The target is protein archease.

Target sequence: MKKRFEFLEHTADVYIASYGESLEEAFENAALATFEVMTDLKKIKPKVEETIELDAHDESALLYNWLEEFLIRFETTGNLYSRFKVLNIEETPSGLKLKAKAWGEPYDPEKHPSKVGIKAVTYHRMEIMKKPKSIILRFILDI

Starting binder sequence: MAEILRQFLEFRRTIQSLPGTPEVEPLQRLYRDVYLAVFRFLRSGGAPEEEREAREAIAAFNAGLAEYRRRQQ

Predicted complex (target, then binder):
């Protein structure tokens, strides 16, 4: 079964589980879920490629920084994203480094419905569960 | 303009060095405020109002960072 993510029950915010056979794949699916919250993911054409390079102290910080990067890019450049490729996540003396690519297009209100505005990523109830070939990320988006 | 960019880059390095814990969340929010304000300042070509807002966001981050570090001692 290749379920990539699912929405979990929560009363006030959006609670998400994303899945992957690797940490990289689970990160990709977490980003997909984030854009499905904001709009209809299927309506975002992956036309323009962008490069992402991030550092973080640990995996939880890396996940936070990963999702936050896209929220900031939406606010600053107006771009939405629908395809992600995490090229690697490697250990460094100071923590972790992620290199990735993402594909999307500028927001167009006639094409992309406004579903839910995301205020922030949170560390509240964030979990990273790793088993062989079975990664689960759980996280909350503050709306 | 160069000073504001230098401080922003320093804040980015600072945030990237901090552990992923709830105690860092206030700094993450202040960092996002700095990011957005600096972006608007650059997009404006250095306009005075945007410069003021960027400097205010920078000051808020510095205050929040000092508070965070004090709690870690």
């Amino acid at each position: 079964m290749k379920k990539r993510f699912e929405f979990l029950e929560h009363t006030a915010d959006v609670y998400i589980a994303s899945y992957g056979e690797s940490l990289e794949e689970a990160f990709e699916n977490a980003a997909l879920a984030t854009f499905e919250v904001m709009t209809d993911l299927k309506k975002i054409k992956p036309k323009v490629e962008e490069t992402i390079e991030l550092d973080a102290h640990d995996e939880s910080a890396l996940l936070y920084n990963w999702l936050e990067e896209f929220l900031i890019r939406f606010e600053t450049t107006g771009n939405l994203y629908s395809r992600f490729k995490v090229l690697n996540i490697e250990e460094t003396p100071s923590g972790l480094k992620l290199k990735a690519k993402a594909w999307g297009e500028p927001y167009d209100p006639e094409k992309h419905p406004s579903k839910v505005g995301i205020k922030a990523v949170t560390y509240h109830r964030m979990e990273i569960m790793k088993k062989p070939k079975s990664i689960i990320l759980r996280f909350i988006l503050d709306i | 303009m160069a000073e504001i960019l230098r401080q922003f880059l320093e804040f980015r390095r600072t945030i990237q060095s901090l552990p992923g814990t709830p105690e860092v969340e206030p700094l993450q929010r202040l960092y996002r405020d700095v990011y957005l304000a600096v972006f608007r300042f650059l997009r404006s070509g250095g306009a005075p109002e945007e410069e003021r807002e960027a400097r205010e966001a920078i000051a808020a981050f510095n205050a929040g960072l000092a508070e965070y570090r004090r709690r870690q001692q």

All structures and binding outcomes here are computer predictions, not measurements.

## Trial 1: L36→F

The starting binder is the first template, the running best on which mutations are made. Its L36, in helix 2, only grazes target E75 and T76. Under L36→F, predicted affinity holds about steady, and the template stays. The ring rests against both residues, while binder R12 gains a salt bridge to target E69 and binder Q16 a hydrogen bond to the target D55 backbone. These additions bring no evident benefit.

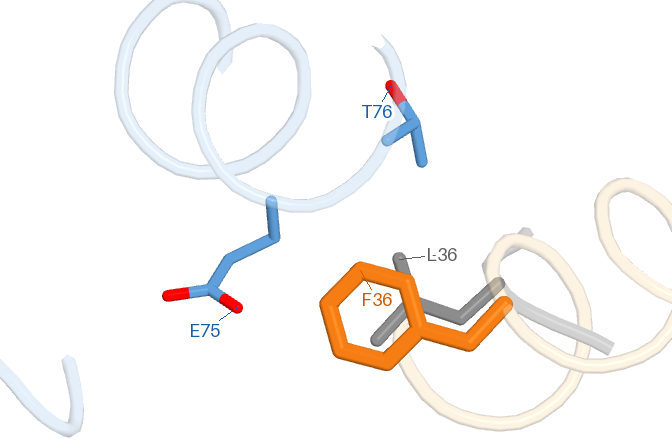
L36→F beside target E75 and T76, with the old side chain gray, the new one orange and target residues blue. These views use one predicted model apiece and draw its polar contacts as dashes; the text counts only contacts that most of the models share.

## Trial 2: F39→I

Binder F39, further along helix 2, lies against target T76. What F39→I produces is essentially unaltered predicted binding, so it is not kept. Isoleucine still reaches T76. Binder Q28, L36 and R43 pick up contacts while R32 loses its salt bridge to target E68, changes that may cancel out.

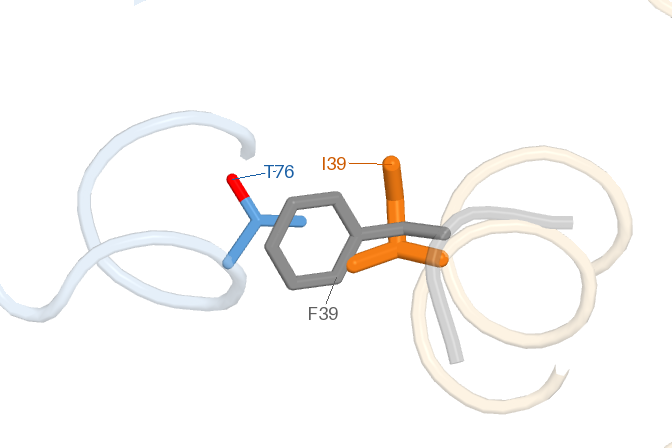
F39→I beside target T76.

## Trial 3: R43→K

Binder R43, in helix 2, has only a marginal contact with target T76. Carrying R43→K, the binder is expected to attach about as firmly, and the template is unchanged. Lysine finds no lasting partner, suggesting that this position contributes little here.

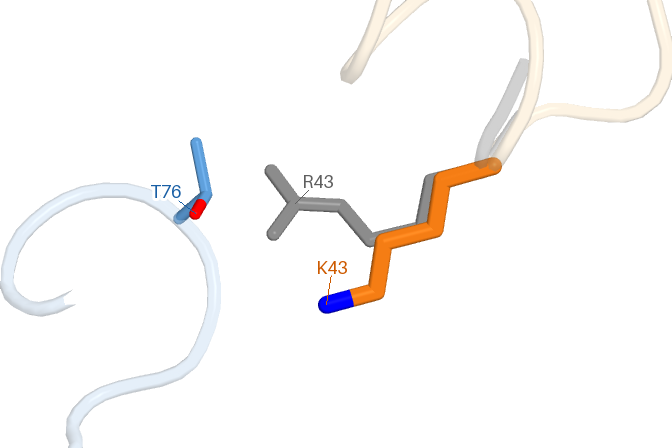
R43→K near target T76.

## Trial 4: L18→G

Binder L18, in the loop between helices 1 and 2, brushes target H57 and A61. In the L18→G variant, predicted recognition of the target is far poorer, and leucine stays. The binder can no longer be placed reliably. Such light contacts hardly explain the loss; leucine may instead support a loop shape that flexible glycine cannot hold.

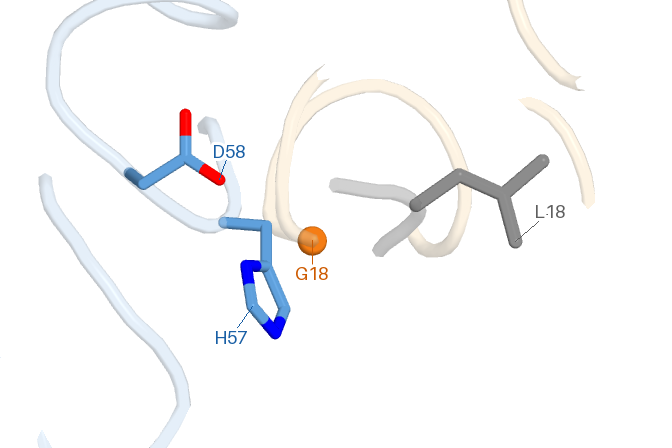
L18→G laid onto the template's pose, with target H57 and D58.

## Trial 5: F39→Y

This mutation adds a hydroxyl to the binder ring that rests on target T76. After F39→Y, the binder shows a predicted gain in affinity and becomes the template. Tyrosine keeps the packing and hydrogen-bonds to the T76 backbone. That bond probably accounts for the gain, which comes although binder R32 loses its salt bridge to target E68.

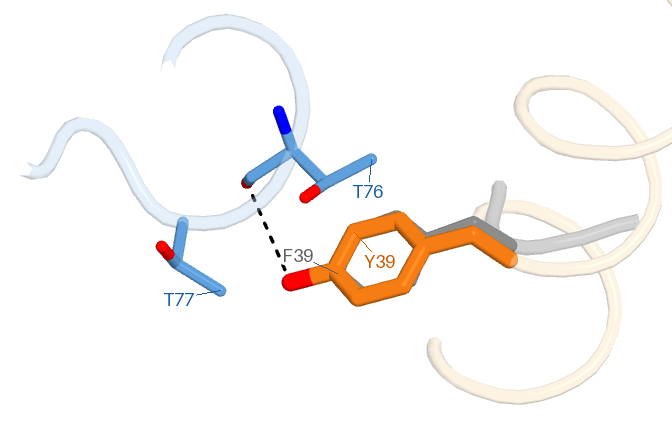
F39→Y beside target T76 and T77.

## Trial 6: Y39→M

Methionine replaces binder Y39, which both leans on and hydrogen-bonds to target T76. With Y39→M, computed binding drops sharply, so tyrosine stays. Methionine still touches T76, but the bond to its backbone now comes from binder R43. Losing the hydroxyl and the rigid ring together may explain the cost.

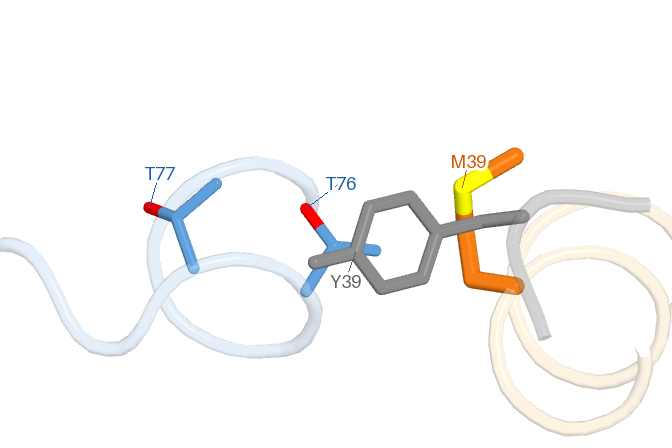
Y39→M beside target T76 and T77.

## Trial 7: I15→S, L18→H, R32→E

Binder I15, in helix 1, skims target N65, and loop residue L18 skims target H57 and A61. Binder R32, in helix 2, contacts target I72, pairs with E75 and hydrogen-bonds to the K119 backbone. Under these three mutations, predicted affinity falls steeply, and none is kept. No dependable bound arrangement emerges. Glutamate could be repelled by the acidic target helix, and the other changes could unsettle the loop, but the effects cannot be separated.

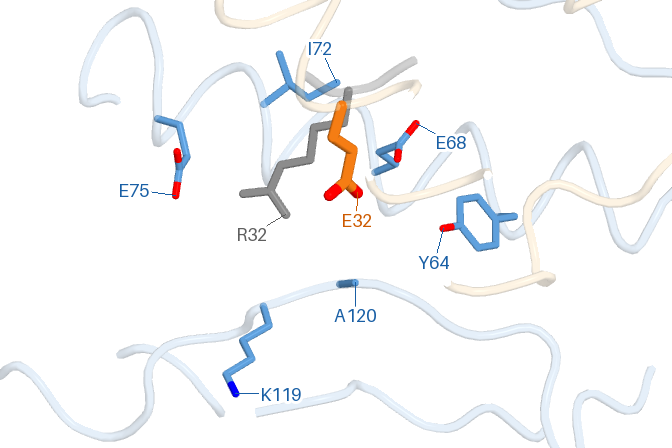
R32→E laid onto the template's pose, with target Y64, E68, I72, E75, K119 and A120.

## Trial 8: Y35→Q

Binder Y35, in helix 2, sits against target I72. What Y35→Q produces is tighter predicted binding, and this variant becomes the template. Glutamine keeps the I72 contact, binder L36 joins it there, and binder Q28 gains a hydrogen bond to target Y123. A slimmer side chain may let the helix settle more favorably.

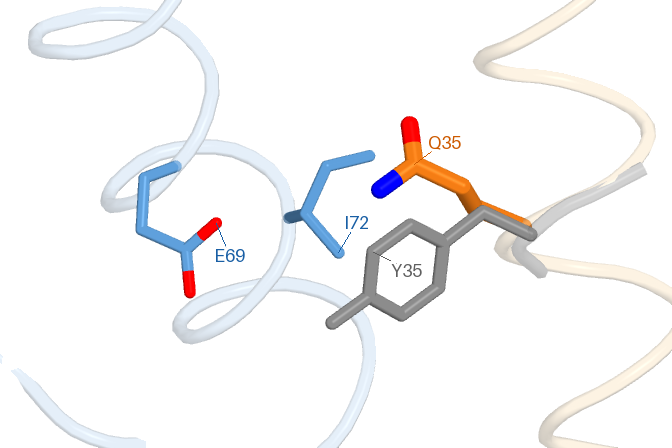
Y35→Q beside target E69 and I72.

## Trial 9: L36→F

With Q35 and Y39 in place, binder L36 nestles against target I72 and E75. Carrying L36→F, the binder is expected to attach less firmly, so leucine remains. The ring also reaches target T76, and binder E25 meets target Y123. However, binder Q28 loses its bond to Y123, and binder R29 its salt bridge to target D142. The same mutation is neutral in trial 1, so the snugger setting may leave less room for bulk.

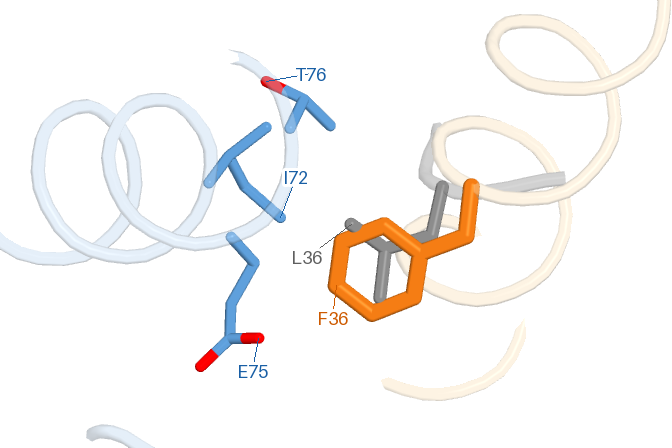
L36→F among target I72, E75 and T76.

## Trial 10: S17→H, P19→S, R32→F

Binder S17, ending helix 1, grazes target H57, and loop residue P19 grazes target H57, D58 and A61. Binder R32 lies against target E68 and I72 and bonds to the K119 backbone. In this triple variant, modelled recognition is much poorer, and the template stands. No trustworthy complex is obtained. Phenylalanine cannot make arginine's hydrogen bond, and serine may loosen the loop, though no mutation is tested alone.

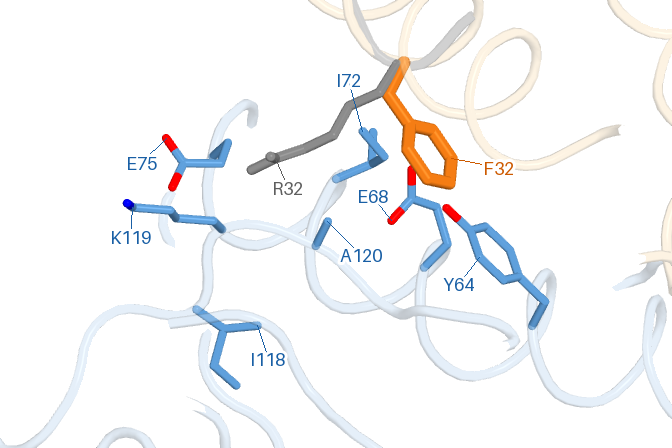
R32→F laid onto the template's pose, with target residues including E68, I72, E75 and K119.

## Trial 11: G20→A

Binder G20, in the loop, hydrogen-bonds through its backbone to target D58. After G20→A, the binder shows a large predicted loss in affinity, and glycine is retained. The variant's placement is uncertain. Since only a methyl group is added, the site probably lacks room for a side chain or needs backbone angles that favor glycine.

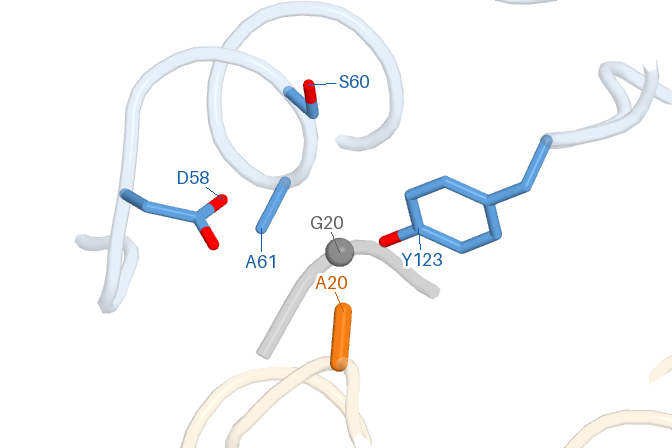
G20→A near target D58, S60, A61 and Y123.

## Trial 12: Q16→R, T21→D, L36→I

Binder Q16, in helix 1, rests on target D55 and shares a backbone-to-backbone hydrogen bond with H57. In the binder loop, T21 brushes target Y123, while binder L36 contacts target I72 and E75. With all three mutations, predicted binding goes down, and they are dropped. Arginine adds a salt bridge to D55, and aspartate stays peripheral. Isoleucine trades target I72 for T76, and binder Q28 loses its bond to Y123. These losses may outweigh the new charge pair, but no single mutation can be blamed.

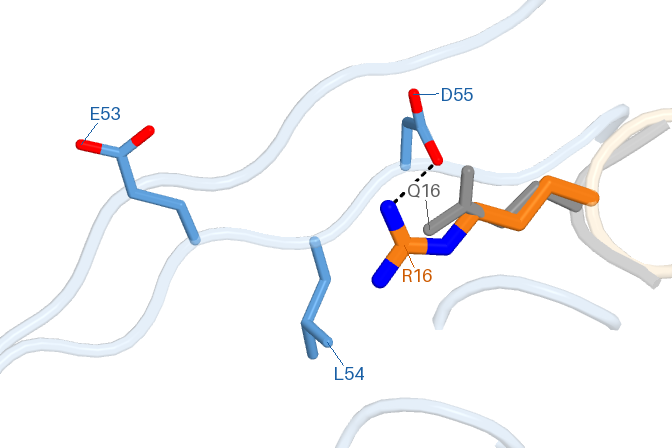
Q16→R beside target E53, L54 and D55.

## Trial 13: Q16→N

This mutation shortens binder Q16, which meets target D55 and the H57 backbone. Carrying Q16→N, the binder is predicted to hold on about equally well, leaving the template as it is. Asparagine preserves both contacts and adds a hydrogen bond to target N65, perhaps offset by the loss of the bond between binder Q28 and target Y123.

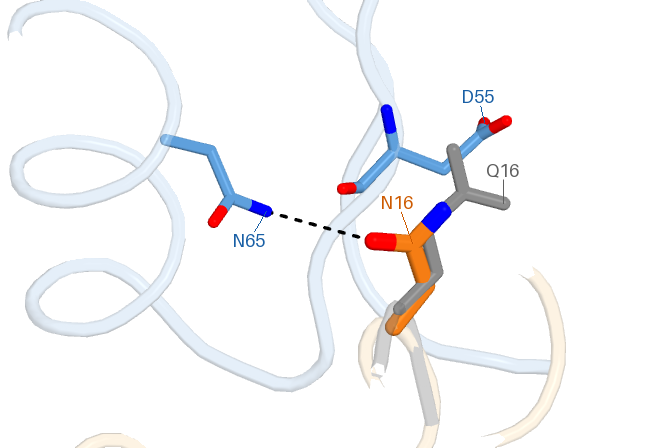
Q16→N beside target D55 and N65.

## Trial 14: S17→Q, P19→Y, G20→W

Binder S17 and P19 lightly touch the target loop around H57, and binder G20 bonds to target D58. In the variant with all three replaced, predicted recognition is far weaker, and nothing carries forward. The binder has no convincing position. Given trial 11, tryptophan at position 20 could be enough to cause this, though the other mutations may contribute.

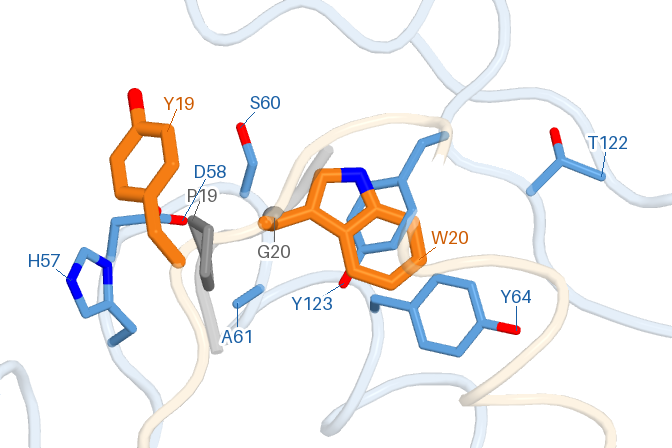
G20→W and P19→Y laid onto the template's pose, with target residues including H57, D58, A61 and Y123.

## Trial 15: L36→M

An unbranched side chain replaces binder L36, which fits against target I72 and E75. After L36→M, computed affinity is below the template's, so leucine stays. Methionine contacts target E75 and T76 but leaves I72. Because phenylalanine keeps I72 and also fares worse on this template, leucine's overall shape seems to matter more than that one contact.

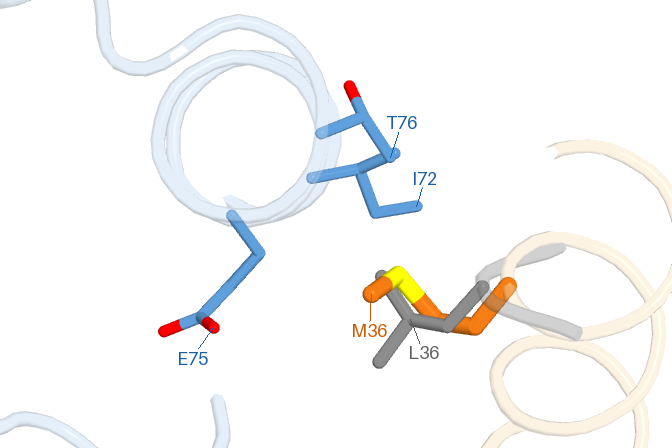
L36→M among target I72, E75 and T76.

## Trial 16: T21→K

Binder T21, in the loop, just reaches target Y123. With T21→K, predicted binding stays roughly put, and so does the template. Lysine is equally peripheral, which probably explains the tolerance. Meanwhile, Y123 gains packing from binder E25 and loses its hydrogen bond to binder Q28.

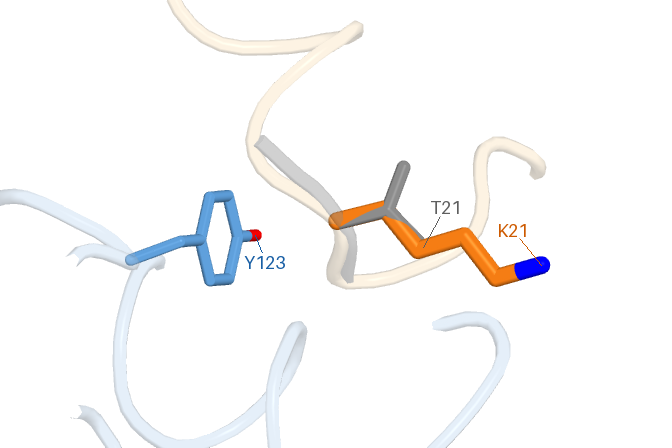
T21→K near target Y123.

## Trial 17: F11→I, Q35→R, Y39→F

Binder F11, in helix 1, makes no consistent target contact. Binder Q35 touches target I72, and binder Y39 rests on and bonds to target T76. Under these three mutations, predicted affinity goes up, and the variant becomes the template.

The binder shifts on the target, with I11 still out of contact. Its R35 keeps I72 and bonds to the target K119 backbone, while its F39 spans target I72, E75 and T76. Binder R12 now forms salt bridges with target E68 and E69 and lies against I72. In exchange, binder Q16 leaves target D55 and H57, and binder P22 leaves target Y123. Fuller engagement of the acidic target helix plausibly repays these losses and the missing hydroxyl, but the credit belongs to the combination.

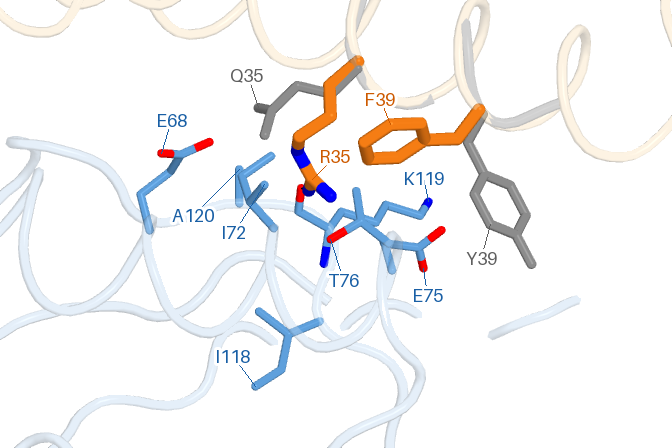
Q35→R and Y39→F with the old binder laid onto the new pose, near target residues including I72, E75, T76 and K119.

## Trial 18: R12→M

Binder R12, in helix 1, pairs with target E68 and E69 and leans on I72. With R12→M, predicted binding declines, and arginine is kept. Methionine preserves the I72 contact but neither salt bridge, which points to the charged group as arginine's useful feature.

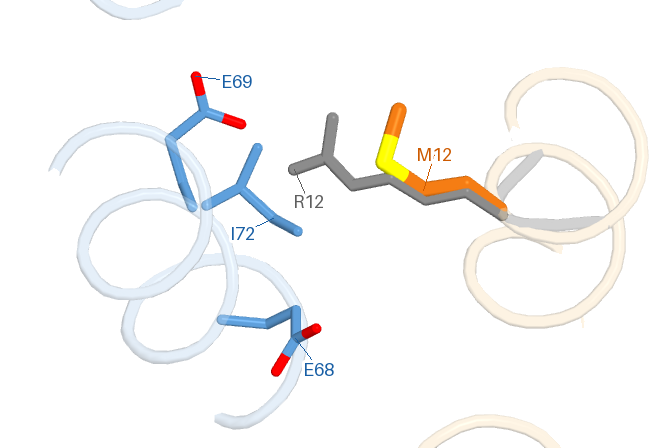
R12→M beside target E68, E69 and I72.

## What archease favors in a binder

The best design is the trial 17 variant, predicted to bind far better than the start. Its net mutations are F11→I and Y35→R, since position 39 returns to phenylalanine.

Final sequence: MAEILRQFLEIRRTIQSLPGTPEVEPLQRLYRDVRLAVFRFLRSGGAPEEEREAREAIAAFNAGLAEYRRRQQ

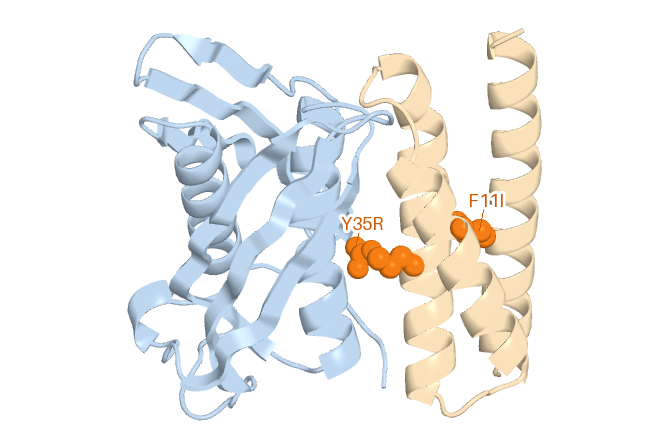
The whole final complex, with the target pale blue, the binder pale orange and side chains that differ from the start as orange spheres.

The predictions favor positive charge and fitted packing along the target helix bearing E68, E69, I72 and E75. Binder R12 pairs with the first two glutamates, R43 with the third, and Y31 hydrogen-bonds to target E68. Binder R35 covers target I72 while reaching the K119 backbone. An aromatic ring suits binder position 39: tyrosine in the earlier pose, with phenylalanine serving in the final one. Leucine is the safest choice tried at 36.

On the neighboring surface, binder R32 pairs with target D142, Q28 hydrogen-bonds to target T122 and Y123, and binder V24 and E25 also meet Y123. These roles rest on modelled contacts, not single mutations.

In the binder loop facing target H57 and D58, the predictions favor keeping G20 and L18, and less certainly P19. The mutations Q16→N, T21→K and R43→K are tolerated, though only tested before the pose shifts. The predictions argue against a side chain at 20, glycine at 18, methionine at 12, 36 or 39 and, on evidence from combined mutations only, an acidic or aromatic residue at 32.